Fitting a nanobody to a carboxyltransferase domain-containing protein

How do you cover a greasy surface that has charges running beside it? At this site on a carboxyltransferase domain-containing protein from Micrococcaceae, a helix displays leucines next to arginines, flanked by loops of mixed polarity. Every structure and binding outcome below is a computer prediction, not a measurement.

Target sequence: MARNLGTLPLNGNTFPFSPTFTVVNVGSTAVRAIVSGADKMAVRKRVRALAQVLSTYDVPGLIRVVPTHDSLLVEFDPSLIEAPTLKRLVRLGDALASGP

Starting nanobody, our initial lead: QVQLVETGGGLVQPGGSLRLSCTASGFTSDDNLMNWVRQAPGKGLEWLSSIIEFVNYKTYADSVKGRFTISRDNAKNTLYLQMNSLQPDDTAVYFCARIDLIDEYSSRWYWGQGTQVTVSS

Predicted structure:
């Protein structure tokens, strides 16, 4: 059975036309993950899946995860974790929750 | 050229142990999520374990928790999976997988070639 090289075509969306997931700062002690899309059921499922993944994180400085219908507010202690690091954790969490 | 190479697979008797290795090369970023995934004959991909390097966080699928241990040797840029108490149902091709963040909106998965683990008497 032939095997692809070290990169798989599963991440083959080469041109996302608009962002469907972004993470922005909210003041100095939170970030917000925002999910967009026309299918409200899919948007809500993605938010719930991410919240579940983040609830398994045991990361110093992560305080609270507060979901809404299309977003997730993540509160943190900036003395223990920096906002750019938390944003990367949130984005990696979404990638894991959504799969390849 | 980026590359993930798994080694350490083989034939083992039930109850035995194996340690898999995944050596990464050519990657320019250390911000990643490293994973072990397996595919049993005739089945889909099953996620087993992840490690988030920059916060030293580890997590496991319930099916392997307590039997498998993920670890990393930073000096060797190598990911390990220690597998104990192996049973015939653990027979599969085992893949190392890496998620890199490309930009604020996208990520990319990379996969190795896989290594075969066969648990049989």
């Amino acid at each position: 059975m032939a095997r692809n090289l070290g990169t798989l075509p599963l991440n083959g969306n080469t041109f996302p036309f608009s962002p469907t997931f972004t993470v922005v700062n909210v003041g100095s002690t939170a970030v917000r993950a925002i999910v967009s899309g026309a299918d409200k059921m899919a948007v809500r499922k993605r938010v719930r899946a991410l919240a579940q993944v983040l609830s398994t994180y045991d990361v110093p400085g992560l305080i609270r995860v507060v979901p809404t219908h299309d977003s997730l507010l993540v509160e943190f202690d900036p003395s223990l974790i920096e906002a750019p690091t938390l944003k990367r954790l949130v984005r990696l969490g979404d990638a894991l929750a959504s799969g390849p | 050229q980026v590359q993930l190479v798994e080694t350490g697979g083989g034939l083992v008797q039930p109850g035995g142990s194996l340690r898999l290795s995944c050596t990464a090369s050519g990657f320019t970023s250390d911000d990643n999520l490293m994973n072990w995934v397996r595919q049993a004959p005739g089945k889909g991909l099953e996620w087993l374990s992840s490690i988030i390097e920059f916060v030293n966080y580890k997590t496991y699928a319930d099916s392997v928790k307590g039997r498998f241990t993920i670890s990393r040797d930073n000096a060797k840029n190598t990911l390990y999976l220690q597998m104990n108490s192996l049973q015939p149902d653990d027979t599969a091709v085992y893949f190392c997988a890496r998620i890199d963040l490309i930009d604020e909106y996208s990520s990319r998965w990379y996969w190795g070639q896989g290594t075969q683990v066969t648990v049989s008497s």

Numbering runs sequentially along each chain and follows no antibody scheme. Residues are the nanobody's unless marked as the target's.

What happens to binding with tyrosine in place of Ser50 and tryptophan in place of Leu101?

Prediction: It likely falls sharply. In the current lead, Ser50 in CDR2 grazes target Leu96, while Leu101 in CDR3 rests against target Arg88, Arg91 and Leu92. Larger rings may crowd this helix, but the variant cannot be placed reliably.

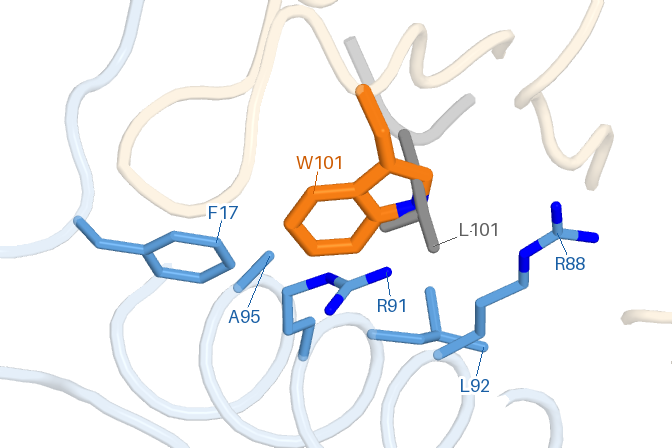
Tryptophan in place of Leu101 near target Arg88, Arg91 and Leu92, with the old side chain gray, the new one orange and target residues blue. In every panel, a dashed line is a polar contact in that particular model; some don't hold up in repeat predictions, and the text doesn't count them.

Is leucine in place of both Tyr57 and Trp109 favourable or unfavourable?

Prediction: Neither; it looks neutral, and the current lead stays. Position 57 in CDR2 loses its hydrogen bonds to target Thr56 but reaches target Leu96. Position 109 in CDR3 trades target Gly99 and Pro100 for Pro9 and Phe15, adding backbone hydrogen bonds nearby. Gains and losses may cancel.

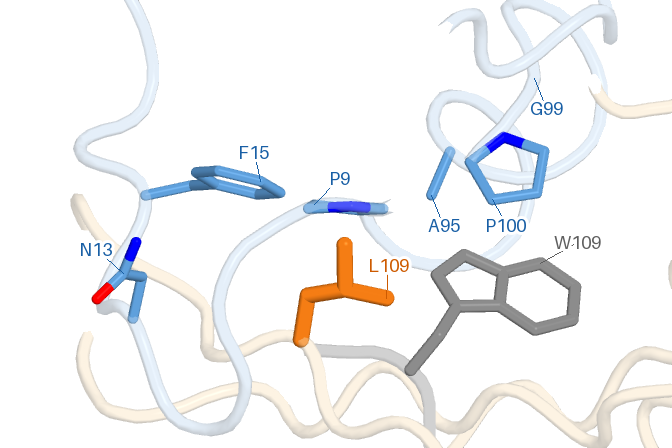
Leucine in place of Trp109, with target Pro9, Phe15 and Pro100.

How does binding shift, if at all, with phenylalanine in place of Leu33, threonine in place of Leu101, arginine in place of Ser107 and valine in place of Tyr110?

Prediction: It shifts far downward. Leu33 in CDR1 covers target Leu92 and Leu96, and Leu101 shares that helix, whereas Ser107 and Tyr110 make little contact. The leucine replacements are the likelier culprits, though no dependable pose emerges.

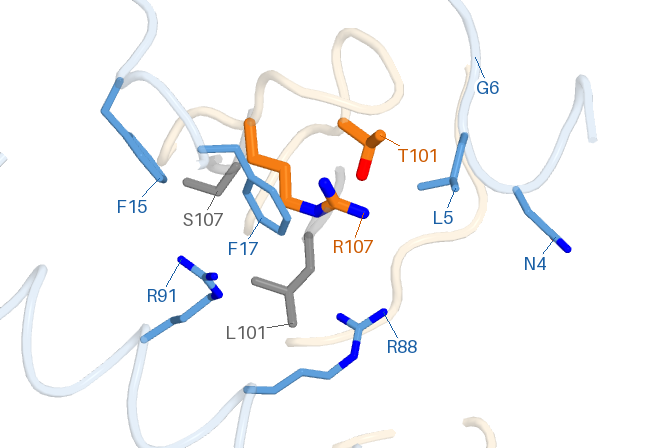
Arginine in place of Ser107 and threonine in place of Leu101, with target Phe17, Arg88 and Arg91.

Is aspartate in place of Leu33, with tyrosine in place of Arg108, tolerated without loss of affinity?

Prediction: No, much affinity is lost. Arg108 in CDR3 has no stable partner, but Leu33 lies against target leucines, where burying a charge would be costly. That remains an inference, since the variant's placement is uncertain.

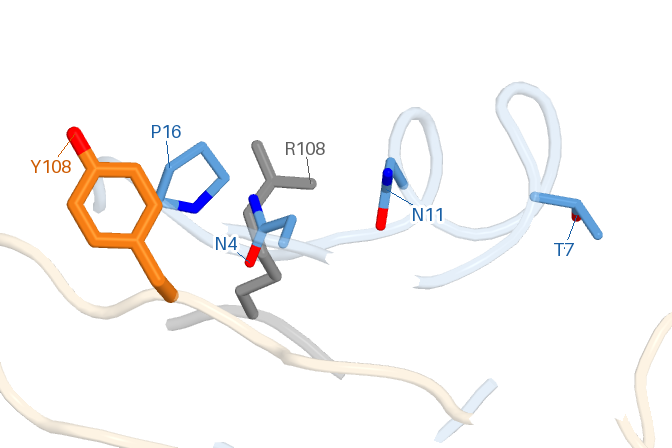
Tyrosine in place of Arg108, with target Asn11 and Pro16.

Before it goes on an order sheet, does tryptophan in place of both Leu101 and Glu104 hurt binding?

Prediction: Yes, binding suffers. Glu104 in CDR3 hydrogen-bonds to target Arg91 through its backbone, which another residue could also supply. Suspicion therefore falls again on bulk at position 101, without a trustworthy structure to confirm it.

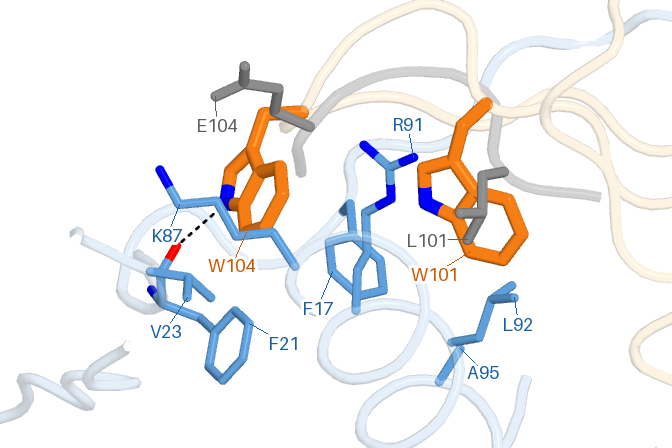
Tryptophan in place of Leu101 and Glu104, with target Phe21, Arg91 and Leu92.

What happens to binding with serine in place of Tyr57 and phenylalanine in place of Trp109?

Prediction: It likely stays put, and neither mutation is kept. Ser57 gives up the ring's packing but hydrogen-bonds to the backbone of target Asp58. Phe109 retains target Pro100 and adds target Phe15. Both positions seem adaptable.

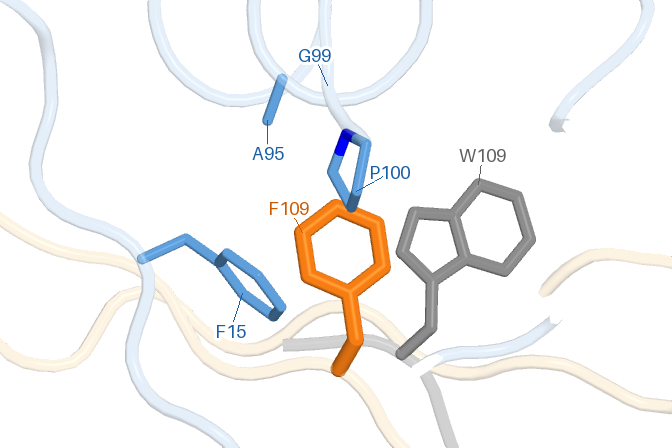
Phenylalanine in place of Trp109, with target Phe15, Gly99 and Pro100.

Is it favourable or unfavourable to put serine in place of Asp31, arginine in place of Ile52, valine in place of Phe54 and isoleucine in place of Glu104?

Prediction: Strongly unfavourable. Serine cannot keep the salt bridge from Asp31 in CDR1 to target Arg88. In CDR2, Ile52 and Phe54 both cover target Leu89, which a charge and a shorter side chain may do poorly. No convincing pose distinguishes these explanations.

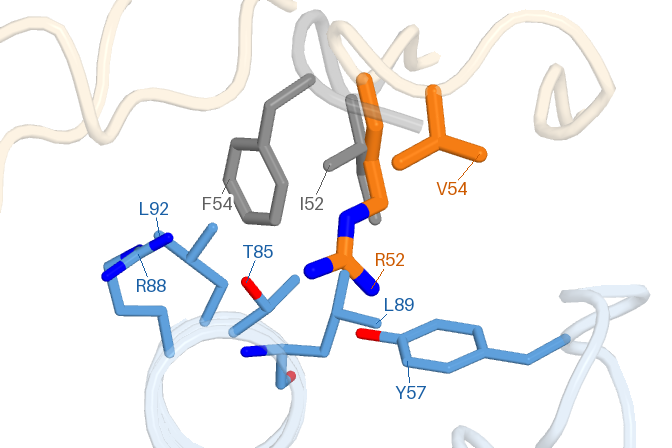
Valine in place of Phe54 and arginine in place of Ile52, overlaid on the earlier pose beside target Tyr57 and Leu89.

How does binding shift with tyrosine in place of Ile52, glutamate in place of Tyr57, phenylalanine in place of Leu101 and asparagine in place of Asp103?

Prediction: It shifts steeply downward. Rings may not fit where Ile52 and Leu101 meet the helix, and Glu57 could repel target Asp58. Asp103 holds target Arg91 through its backbone, so may matter less. The variant's own contacts are unresolved.

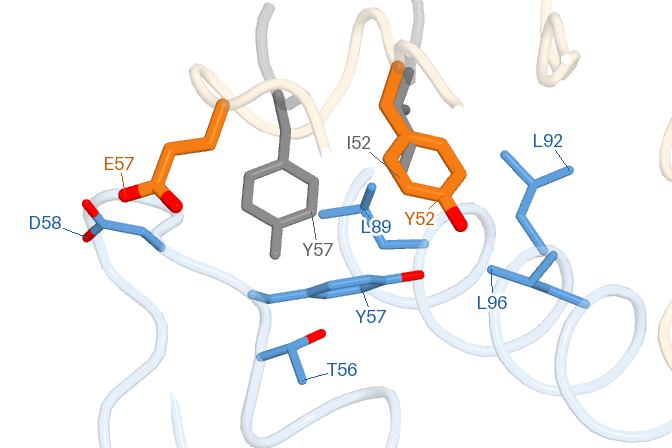
Glutamate in place of Tyr57 and tyrosine in place of Ile52, overlaid on the earlier pose beside target Tyr57, Asp58 and Leu89.

Does affinity survive valine in place of Ile52, arginine in place of Tyr105, asparagine in place of Arg108 and tryptophan in place of Tyr110?

Prediction: No, it drops heavily. Ile52 touches target Tyr57 and Leu89, and Tyr105 in CDR3 touches target Thr22; the other two lack steady partners. Lost packing is plausible, but the complex is too uncertain to tell.

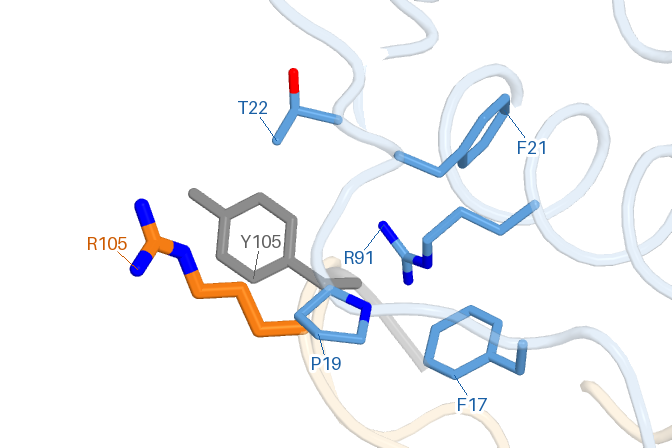
Arginine in place of Tyr105, with target Phe21, Thr22 and Arg91.

Would tyrosine in place of Asp31 and methionine in place of Val55 hurt binding?

Prediction: No, they help greatly, and this variant becomes the current lead. Tyr31 forfeits the salt bridge but still lies against target Arg88, and aromatic rings generally pair well with arginine. Met55 in CDR2 keeps target Val59 and Leu89 while reaching target Ile81 and Thr85. Either mutation could drive the gain.

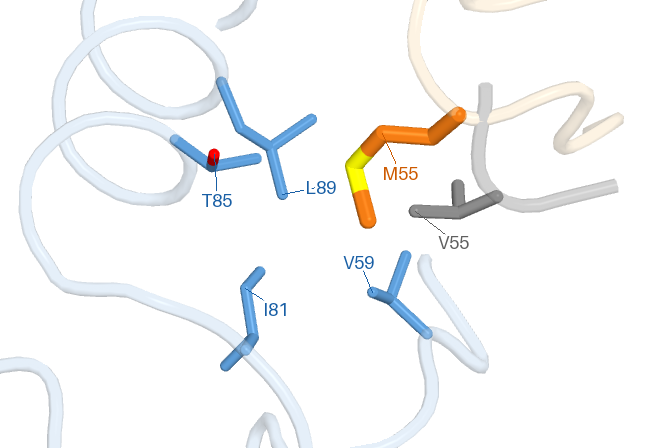
Methionine in place of Val55, with target Val59, Ile81, Thr85 and Leu89.

What happens to binding with isoleucine in place of Asn35 and alanine in place of Phe54?

Prediction: It likely goes far down. Position 35 in CDR1 only brushes target Leu96 either way. Ala54 loses the ring's contacts with target Thr85, Arg88 and Leu92, and neighbouring Met55 sheds packing too, suggesting that CDR2 loosens.

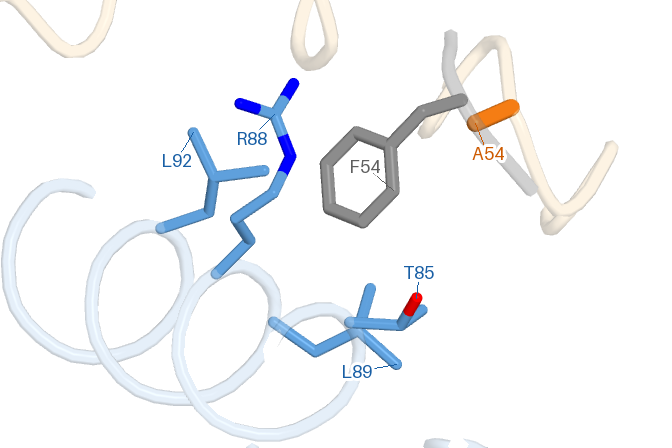
Alanine in place of Phe54, with target Thr85, Arg88 and Leu92.

Is it favourable or unfavourable to put methionine in place of Leu33, valine in place of Met55, threonine in place of Tyr57 and tryptophan in place of Arg108?

Prediction: Favourable, and all four join the current lead. Met33 keeps target Leu92 and Leu96, while positions 55 and 57 retain only target Val59. Where arginine skimmed a loop, Trp108 hydrogen-bonds to target Thr14 and meets target Pro16. That may outweigh the losses, though its effect is not isolated.

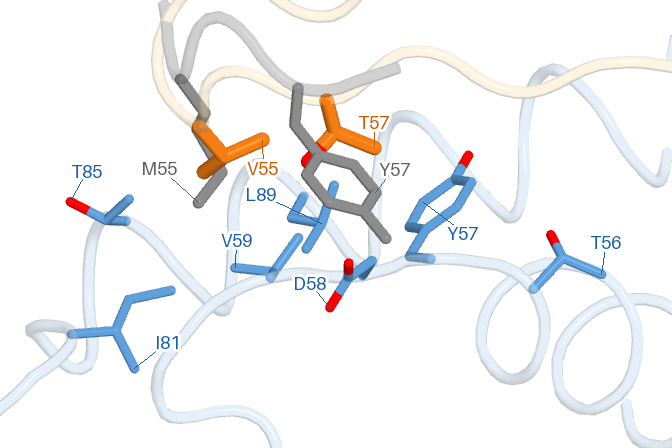
Valine in place of Met55 and threonine in place of Tyr57, with target Asp58, Val59 and Leu89.

How does binding shift with phenylalanine in place of Met33, glutamine in place of Phe54, lysine in place of Thr57 and tyrosine in place of Trp108?

Prediction: It shifts sharply downward. Phe33 moves to target Arg88 and Leu89, Gln54 finds no lasting partner, Lys57 bonds to the backbone of target Leu80, and Tyr108 meets target Asn13. The whole nanobody repositions, obscuring individual effects.

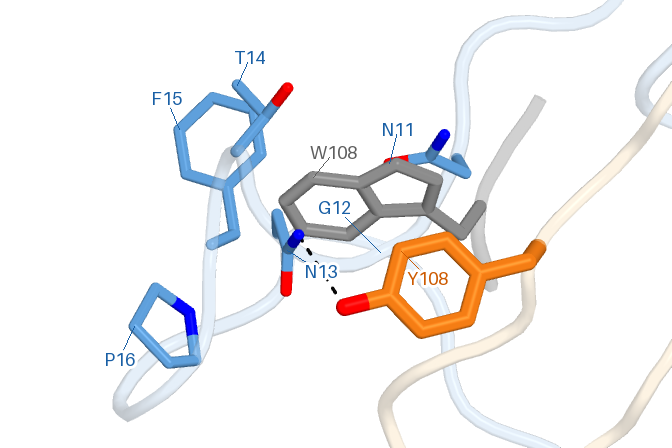
Tyrosine in place of Trp108, with target Asn13, Thr14 and Pro16.

Are valine in place of both Asn32 and Tyr110, and isoleucine in place of both Val55 and Ser107, tolerated?

Prediction: No, affinity falls substantially. Ile55 adds target Leu89 and Ile107 settles against target Ala95, but Val32 in CDR1 makes no steady contact and Val110 loses target Thr14. The backbones of Asp103 and Ser106 also release target Arg91, perhaps costing more than the added packing repays.

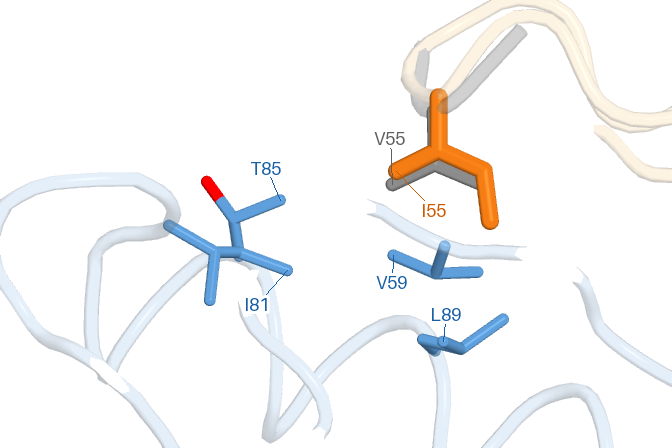
Isoleucine in place of Val55, with target Val59 and Leu89.

Before you order arginine in place of Ile52 with glycine in place of Leu101, does the pair hurt binding?

Prediction: Yes, badly. Arginine brings charge to the patch at target Tyr57 and Leu89, while glycine removes the side chain lying along target Arg88, Arg91 and Leu92. Both could disrupt packing, although no reliable pose shows how.

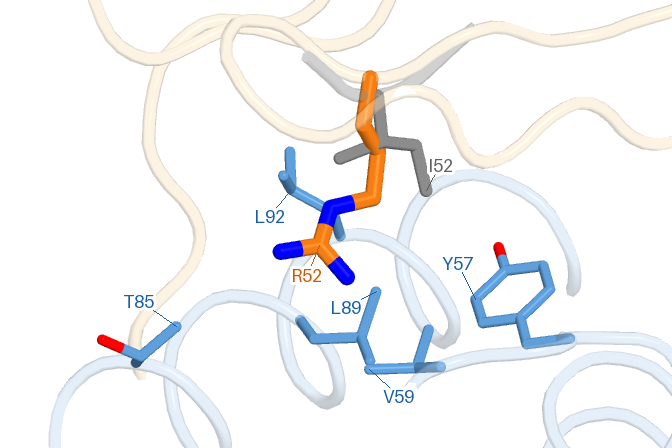
Arginine in place of Ile52, overlaid on the earlier pose beside target Tyr57 and Leu89.

What happens to binding with glutamate in place of Phe54 and methionine in place of Thr57?

Prediction: It likely goes up, and both enter the current lead. Glu54 gives up target Leu92 but gains a hydrogen bond to target Thr85 and a salt bridge to target Arg88, which alanine, valine and glutamine cannot offer together. Met57 extends its packing from target Val59 to target Tyr57 and Asp58. Both may contribute.

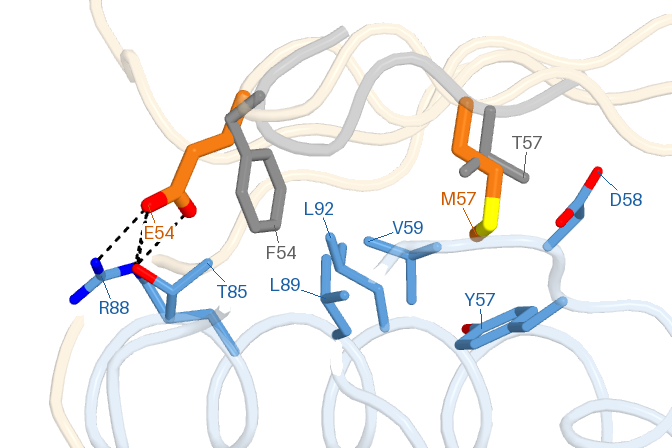
Glutamate in place of Phe54 and methionine in place of Thr57, with target Tyr57, Val59, Thr85 and Arg88.

Is aspartate in place of Tyr31, with tyrosine in place of Met57, favourable or unfavourable?

Prediction: Strongly unfavourable. Asp31 regains its salt bridge to target Arg88, and Tyr57 hydrogen-bonds to the target backbone, while Val55 and Thr59 lose some packing. These contacts do not readily explain so large a drop. Together with the earlier gain, it suggests that position 31 prefers tyrosine.

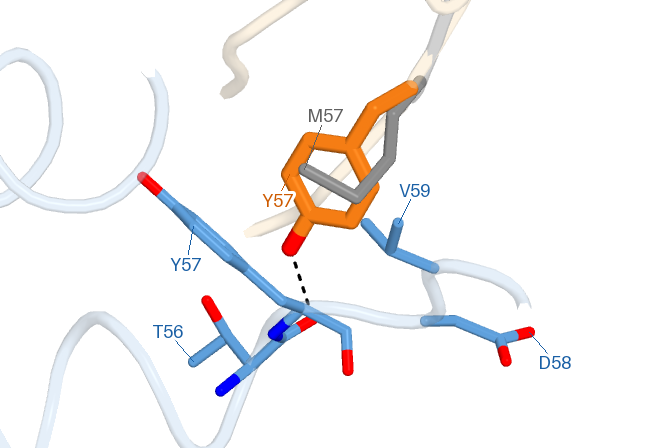
Tyrosine in place of Met57, with target Thr56, Tyr57, Asp58 and Val59.

The best design overall carries Tyr31, Met33, Glu54, Met57 and Trp108. It has a confidently modelled interface and is predicted to bind far better than the start.

Its sequence: QVQLVETGGGLVQPGGSLRLSCTASGFTSDYNMMNWVRQAPGKGLEWLSSIIEEVNMKTYADSVKGRFTISRDNAKNTLYLQMNSLQPDDTAVYFCARIDLIDEYSSWWYWGQGTQVTVSS

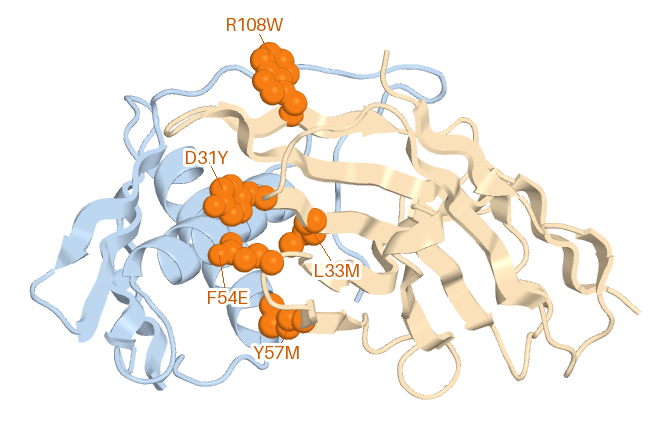
The final complex, with the target pale blue, the nanobody pale orange and side chains that differ from the start as orange spheres.

What does this target want from a binder? Because mutations always come in groups here, individual preferences are inferences. The predictions favour medium-sized hydrophobic side chains over target Leu89, Leu92 and Leu96: methionine or leucine at 33, isoleucine at 52 and 99, and leucine at 101. They favour meeting target Arg88 with Tyr31 and Glu54, and holding target Arg91 with the CDR3 backbone at 103, 104 and 106. Around this core, Val55, Met57 and Trp108 pack against the target's loops, while positions 57 and 109 allow some variety.

The predictions argue against charge at 33 or 52, aromatic rings at 33, 52 or 101, and shrinking 52, 54 or 101. They also caution against adding packing at the expense of the backbone hydrogen bonds to target Arg91.